# Designing a nanobody against an anti-sigma factor antagonist

The target is an anti-sigma factor antagonist from Actinomycetes, or possibly one domain of it: MGGYELAFTMRERVAGGAITIELVGEIDILAEQQLGPRIEALAGRCRADLVIDLRGVTFLDASGLRLLLRARNRAVRCGGRLRVVRGGPRVTKVFRVVQLEAAFSWLDAPPGTGVPCGPRDGSVPA

The starting binder is a nanobody of 122 residues: QVQLQESGGGSVQAGGSLKLSCAASGRSFSFDIQGWFRQAPGQDREFVATIFLEGTPFYADSVKGRFTISRDNAKNTGYLQMNSLKPEDTAVYYCAAYGLEGSSSFLEYGYWGQGTQVTVSS

A model of the two together, with the target as the first chain:
Amino acid sequence: MGGYELAFTMRERVAGGAITIELVGEIDILAEQQLGPRIEALAGRCRADLVIDLRGVTFLDASGLRLLLRARNRAVRCGGRLRVVRGGPRVTKVFRVVQLEAAFSWLDAPPGTGVPCGPRDGSVPA
Amino acid sequence: QVQLQESGGGSVQAGGSLKLSCAASGRSFSFDIQGWFRQAPGQDREFVATIFLEGTPFYADSVKGRFTISRDNAKNTGYLQMNSLKPEDTAVYYCAAYGLEGSSSFLEYGYWGQGTQVTVSS
Repeated sequence: MGGYELAFTMRERVAGGAITIELVGEIDILAEQQLGPRIEALAGRCRADLVIDLRGVTFLDASGLRLLLRARNRAVRCGGRLRVVRGGPRVTKVFRVVQLEAAFSWLDAPPGTGVPCGPRDGSVPA
Repeated sequence: QVQLQESGGGSVQAGGSLKLSCAASGRSFSFDIQGWFRQAPGQDREFVATIFLEGTPFYADSVKGRFTISRDNAKNTGYLQMNSLKPEDTAVYYCAAYGLEGSSSFLEYGYWGQGTQVTVSS
């Protein structure tokens, strides 16, 4: 059993007073399990201003949607907010089909598109 | 072939309770997501609550603490317990279900019921 090749990655950066989480690749049950704890921890900070960027997401299923809803609800419960940068048409269709698009606050680009503060490696595993 | 049937709607006084049911007709199917939505006259359809197959629920802020969504996977039936009802809760309530034939890569379609009227008088 060699090392795992992950179909997803996550990068965090601070810009415009918000923490932006860039998700890349396939956001499914494995992504929820591995990324969920960190995302929910960030959403649980007092008055967190959290942005989830879906522009690099190639696949989103029920598990991915659950991750986003859980993070949104935690941010709101802790006095903060969660906004979502709109992904591609297939990903956006998931929200439209389940009619939860209005449950999220949408952006076309992350806030403060200036110089990021030291991004981590965002490569998609092969 | 698959149809959703809402039941349990009706008229109640403010502060009262109702329990809505959403049954999938025909065959036993598992759906990944079951949801409730509502539409008052002259308003857009509004998200109320959703519940995932494993039981994780999510609620609109306007109903949290008053409404409880649940599901009985063996009966292919979802429920919405509505307590402490307010006149503002008056609407047609729709159930929806998504992913009924297992996980689709993209949740390509959903099933919707015809709606059940809930009326809350002051």

The site lies mainly on helices of the target. It combines nonpolar residues, including Ala62, Leu65, Leu69, Val94, Val97 and Val98, with the positively charged Arg66 and Arg70. All three of the nanobody's binding loops, CDR1 to CDR3, touch the target, as does part of its framework. Residues are numbered sequentially along each chain, without an antibody numbering scheme.

Every structure and change in binding here is a computed prediction, not a measurement. Each variant is made from, and compared with, the best design so far, called the working design.

1. Binder Ile33, in CDR1, rests against target Ala62. What does changing Ile33 to Leu do to binding? Predicted binding becomes stronger, and the edit is kept. Leu33 meets target Leu65, and the pose shifts, bringing binder Leu100 against target Ala62, Val94 and Val98. Moving the side chain's branch point probably lets the nonpolar surfaces fit more closely.

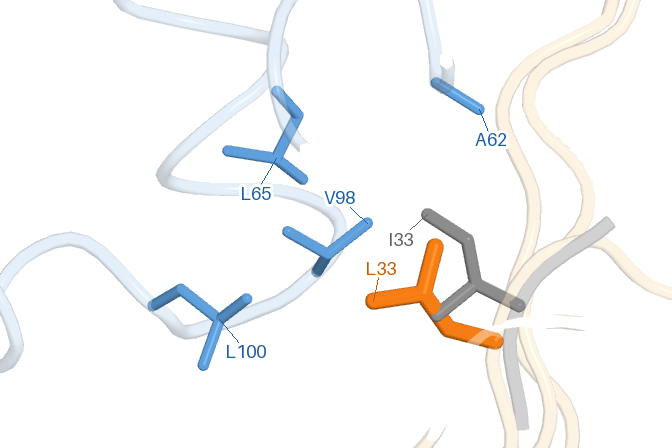
Ile33 to Leu, with the old side chain gray, the new one orange, and target Ala62, Leu65, Val98 and Leu100 blue. Only one of the repeated predictions is pictured each time, with dashes for its possible hydrogen bonds; the discussion ignores those that don't recur across predictions.

2. Binder Leu100, in CDR3, now touches target Ala62, Val94 and Val98. Does the Leu100 to Val variant retain, exceed or fall short of the working design's binding? It is predicted to fall short, so leucine stays. No reliable pose emerges, but valine may be too short to span this patch.

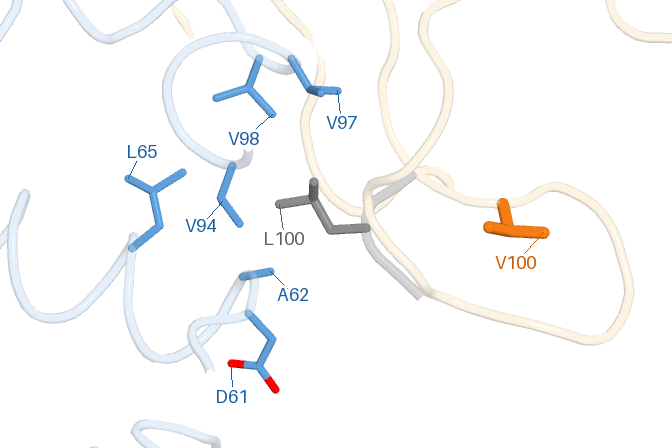
Binder Leu100 to Val, overlaid on the earlier pose, near target Ala62, Val94 and Val98.

3. Binder Tyr98, in CDR3, lies against target Val97 and Val98. Is binding lost on changing Tyr98 to His? Yes, predicted binding declines, and the edit is dropped. The new contacts are uncertain, though a smaller, polar ring probably suits the valines less well.

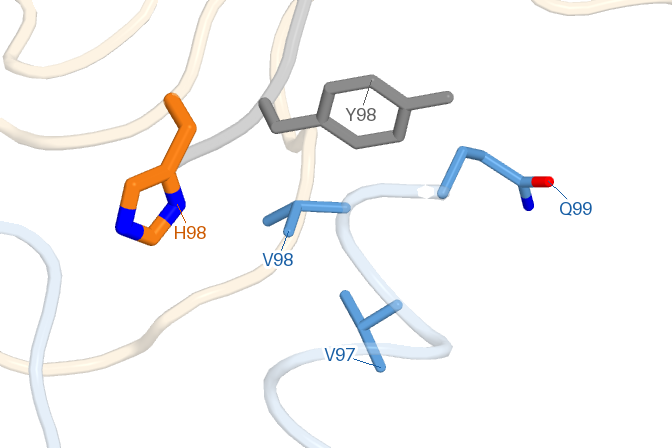
Tyr98 to His beside target Val97, Val98 and Gln99.

4. Binder Phe52, in CDR2, contacts target Leu65, Arg66 and Leu69. How does Phe52 to Tyr look for binding? Poor: modelled binding deteriorates sharply, so phenylalanine stays. The variant cannot be placed with confidence. Its added hydroxyl may crowd the leucines or be buried without a hydrogen-bond partner.

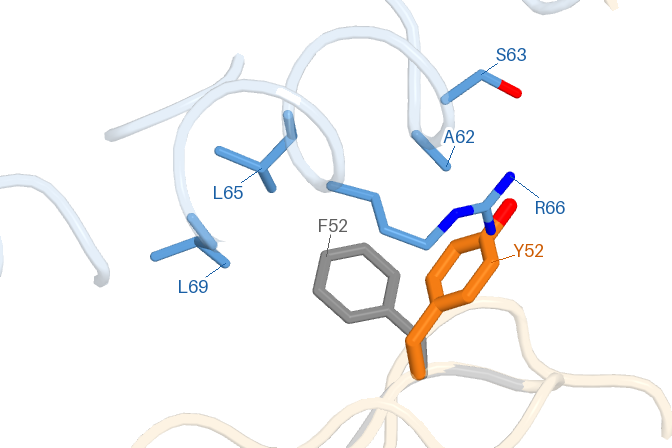
Phe52 to Tyr, overlaid on the earlier pose, near target Leu65, Arg66 and Leu69.

5. Binder Leu33 touches target Leu65. What consequence does Leu33 to Trp have? Predicted binding becomes much weaker, and leucine remains. There is no dependable structure to inspect, but tryptophan's double ring is probably too large for the space.

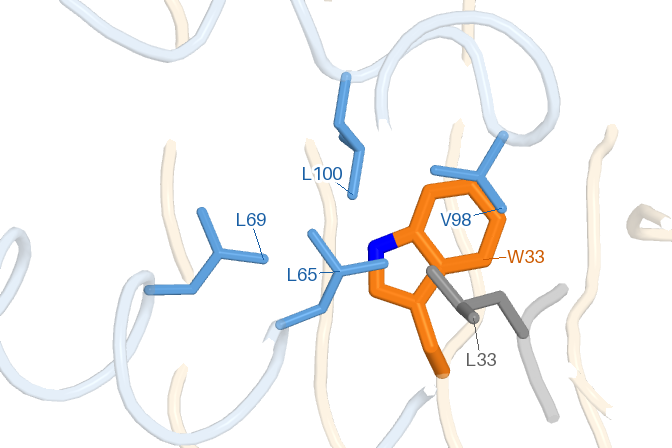
Leu33 to Trp among target Leu65, Leu69, Val98 and Leu100.

6. Binder Phe58, in CDR2, sits against target Leu69 and Asn73. Does Phe58 to Gln match, beat or trail the working design? It trails far behind in predicted binding and is discarded. Its placement is unresolved, but a flexible, polar amide would likely cover Leu69 less well than a flat ring.

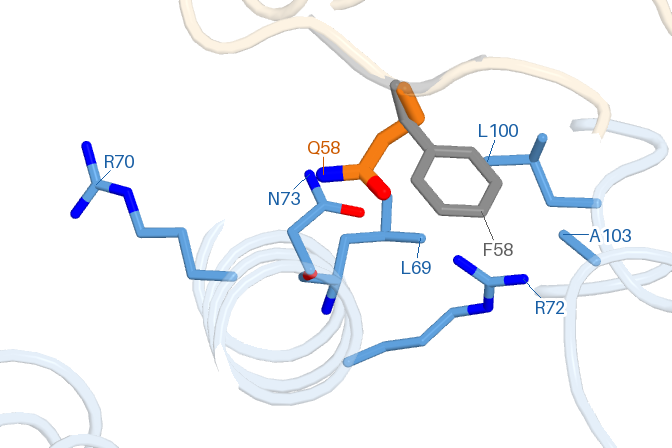
Phe58 to Gln, overlaid on the earlier pose, near target Leu69, Arg72 and Asn73.

7. Binder Thr56, in CDR2, hydrogen-bonds to target Arg70. Does Thr56 to Gln cost binding? Yes, computed binding declines, so threonine stays. No clear pose is found. Glutamine can also accept a hydrogen bond, but its longer, neutral side chain may hold the arginine less effectively.

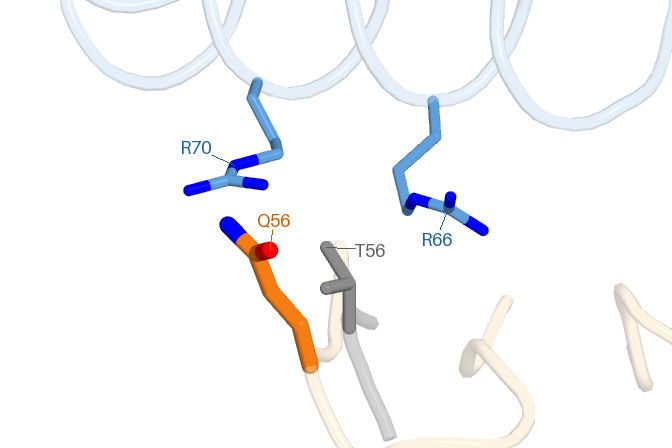
Thr56 to Gln beside target Arg66 and Arg70.

8. Binder Gly102, in CDR3, only grazes target Phe59. What is the outlook for Gly102 to Ala? Poor: predicted binding falls steeply, and glycine is retained. The variant has no trustworthy pose, and so slight a contact does not explain the loss. The loop may need a backbone shape that glycine adopts more easily.

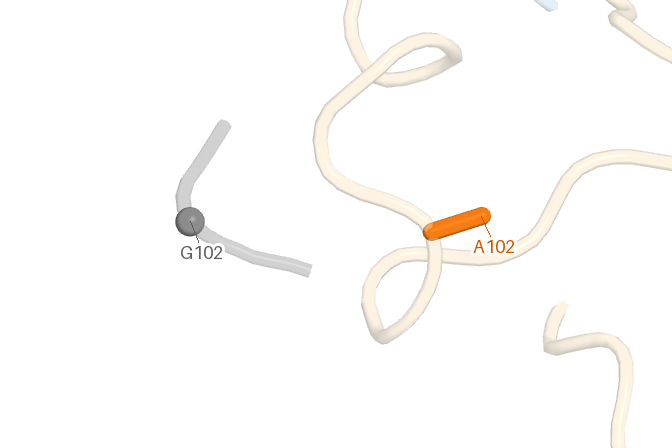
Gly102 to Ala, overlaid on the earlier pose, with no target residue close enough to draw.

9. Binder Tyr98 rests on target Val97 and Val98. What does Tyr98 to Phe do to binding? Predicted binding becomes much stronger, and the edit joins Leu33 in the working design. Phe98 keeps both valine contacts and also touches target Gln99. Together with the histidine result, this suggests that the patch prefers a fully nonpolar ring, with no polar group to pull away from water.

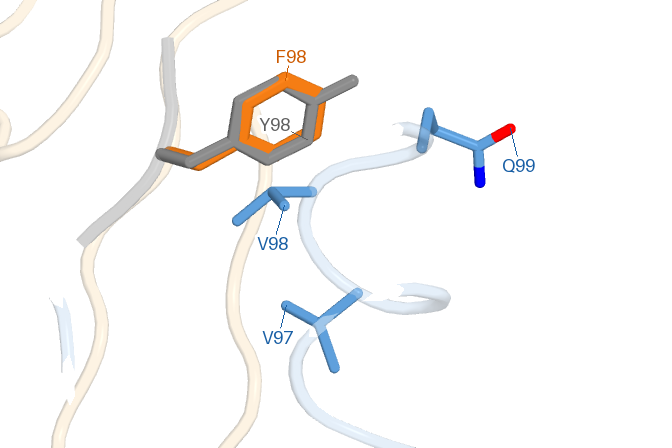
Tyr98 to Phe beside target Val97, Val98 and Gln99.

10. Binder Glu108, in CDR3, contacts target Val97. Does Glu108 to Trp retain, exceed or fall short of the working design's binding? It is predicted to exceed it and is carried forward. Trp108 hydrogen-bonds to the backbone of target Leu60 and lies against target Asp61, Ala62, Leu65, Val94, Val97 and Val98. The pose shifts, and binder Leu100 meets target Phe59. The broad ring probably suits this largely nonpolar surface better than a charge does, while its NH supplies an anchor.

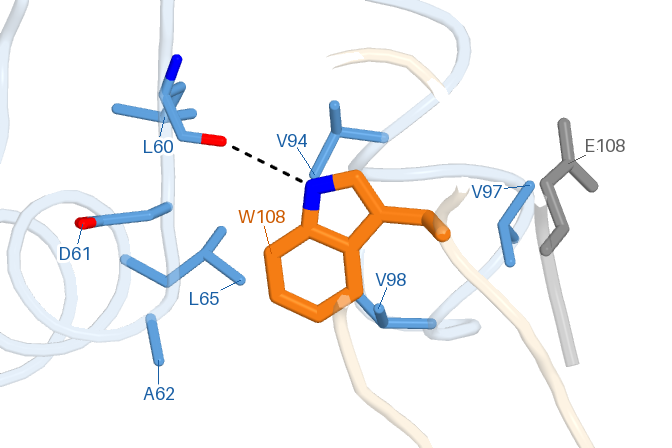
Glu108 to Trp among target Leu60, Asp61, Ala62, Leu65, Val94, Val97 and Val98.

11. Binder Phe52 now touches target Ala62, Leu65, Arg66 and Leu69. Is binding lost with Phe52 to His? Yes, predicted binding drops greatly, so phenylalanine stays. The pose is uncertain but, as with tyrosine, polarity seems unwelcome here.

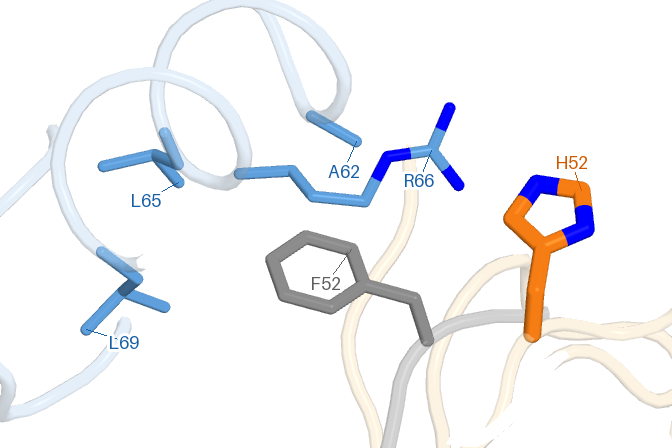
Phe52 to His beside target Ala62, Leu65, Arg66 and Leu69.

12. Binder Asp32, in CDR1, sits against target Ala62. How does Asp32 to Pro look? Unfavorable: modelled binding weakens, and the edit is dropped. Proline only brushes Ala62, and although binder Leu33 gains contact with that residue, binder Leu100 leaves target Phe59. Proline's rigid backbone may disturb the fit.

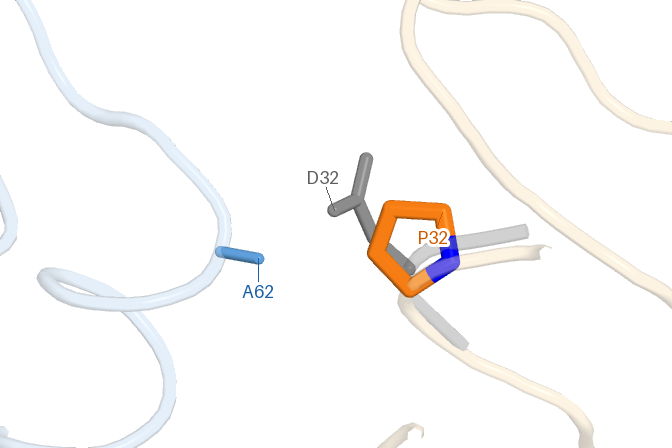
Asp32 to Pro beside target Ala62.

13. Binder Phe106, in CDR3, leans on target Arg90. What follows from changing Phe106 to Arg? Predicted binding is about the same, and the working design stands. Arg106 forms a salt bridge with target Glu26 and touches target Phe59. Meanwhile, binder Glu54 loses its salt bridge to target Arg70, and binder Ser105 leaves Phe59, so gains and losses may cancel.

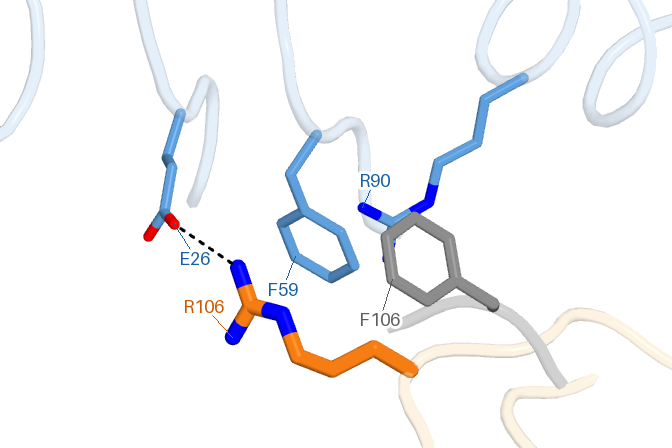
Phe106 to Arg with target Glu26, Phe59 and Arg90.

14. Binder Asp32 contacts target Ala62. Does Asp32 to Tyr match, beat or trail the working design? Its predicted binding trails by a wide margin, so aspartate stays. Tyrosine still touches Ala62, and binder Lys64 is no longer near the like charge of target Arg72. These contacts do not explain the decline.

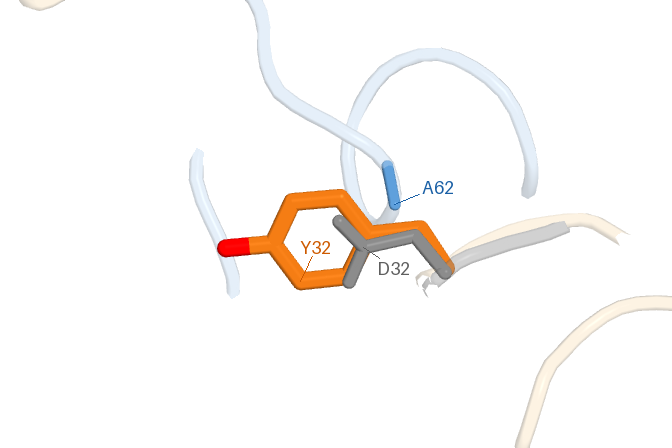
Asp32 to Tyr beside target Ala62.

15. Binder Leu33 now only skims target Ala62, Leu65 and Leu100. Does Leu33 to Phe cost binding? Yes, computed binding falls sharply, and leucine remains. The ring presses against target Leu65, Val98 and Leu100, while binder Ser105 loses target Phe59 and binder Lys64 parts from target Arg72. As with tryptophan, extra bulk may unsettle the wider interface, even though local contact increases here.

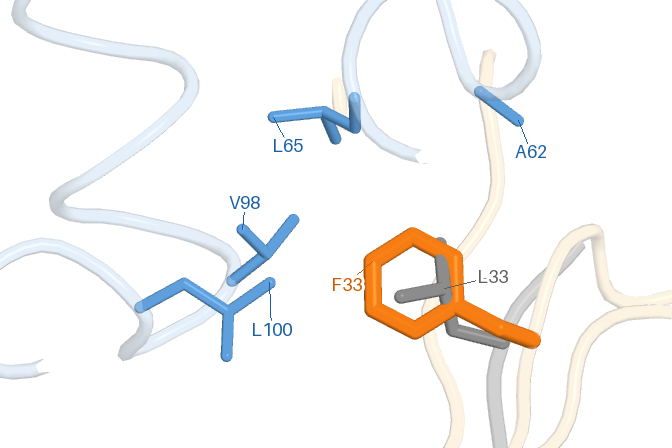
Leu33 to Phe among target Ala62, Leu65, Val98 and Leu100.

16. Binder Thr56 touches target Arg66 and hydrogen-bonds to target Arg70. How does Thr56 to Glu look? Unremarkable: predicted binding is essentially unchanged, so threonine stays. Glu56 contacts both arginines and forms a salt bridge with Arg70, but binder Glu54 loses its own bridge to that residue. Binder Ser105 and Lys64 also part from target Phe59 and Arg72, respectively. The charge may compensate for a longer side chain in a way glutamine cannot, yet one bridge merely replaces another.

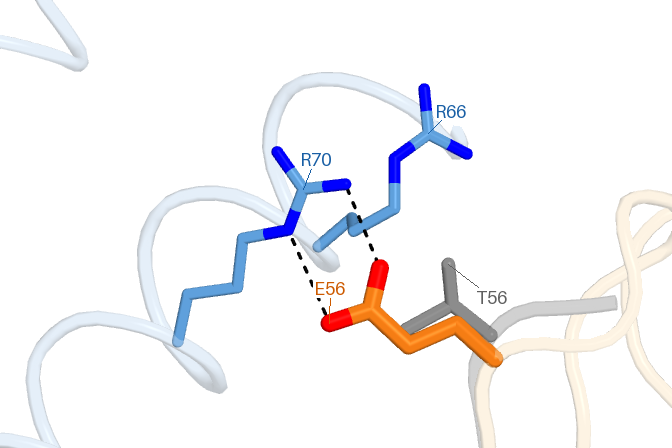
Thr56 to Glu beside target Arg66 and Arg70.

17. Binder Phe52 lies against target Ala62, Leu65, Arg66 and Leu69. What does Phe52 to Tyr do now that the binder carries Phe98 and Trp108? Predicted binding again becomes much weaker, and the edit is dropped. No reliable pose results, and the hydroxyl appears no easier to accommodate in the shifted interface.

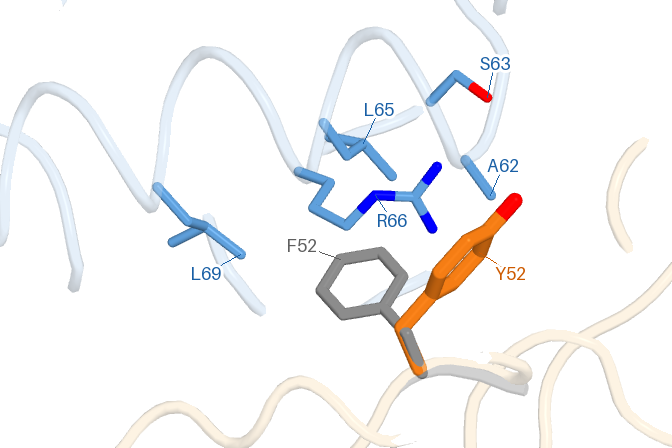
Phe52 to Tyr, overlaid on the earlier pose, near target Ala62, Leu65, Arg66 and Leu69.

The best design overall combines Ile33 to Leu, Tyr98 to Phe and Glu108 to Trp. It is predicted to bind far better than the starting nanobody, with a confidently modelled interface.

Its sequence is: QVQLQESGGGSVQAGGSLKLSCAASGRSFSFDLQGWFRQAPGQDREFVATIFLEGTPFYADSVKGRFTISRDNAKNTGYLQMNSLKPEDTAVYYCAAFGLEGSSSFLWYGYWGQGTQVTVSS

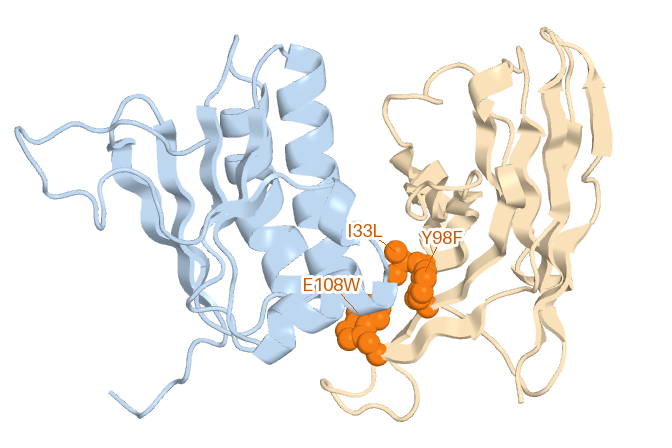
The final complex, with the target pale blue, the binder pale orange, and the edited side chains Leu33, Phe98 and Trp108 as orange spheres.

Against this target, the predictions favor a nonpolar, largely aromatic core. Binder Phe52 and Phe58 cover the helix around target Leu69, while binder Phe98 covers target Val97 and Val98. Binder Trp108 spans both helices and hydrogen-bonds to the target backbone. Binder position 33 does best with leucine, ahead of isoleucine and well ahead of the bulky rings tried.

At the edge, the predictions favor polar partners for target Arg66 and Arg70, supplied by binder Glu54 and either threonine or glutamate at position 56. Binder position 106 accepts phenylalanine or arginine, a reminder that a new salt bridge need not bring a net gain. The predictions also favor keeping the binder's Asp32, Leu100 and Gly102, and avoiding polar groups at positions 52, 58 and 98, aromatic bulk at 33, and glutamine at 56.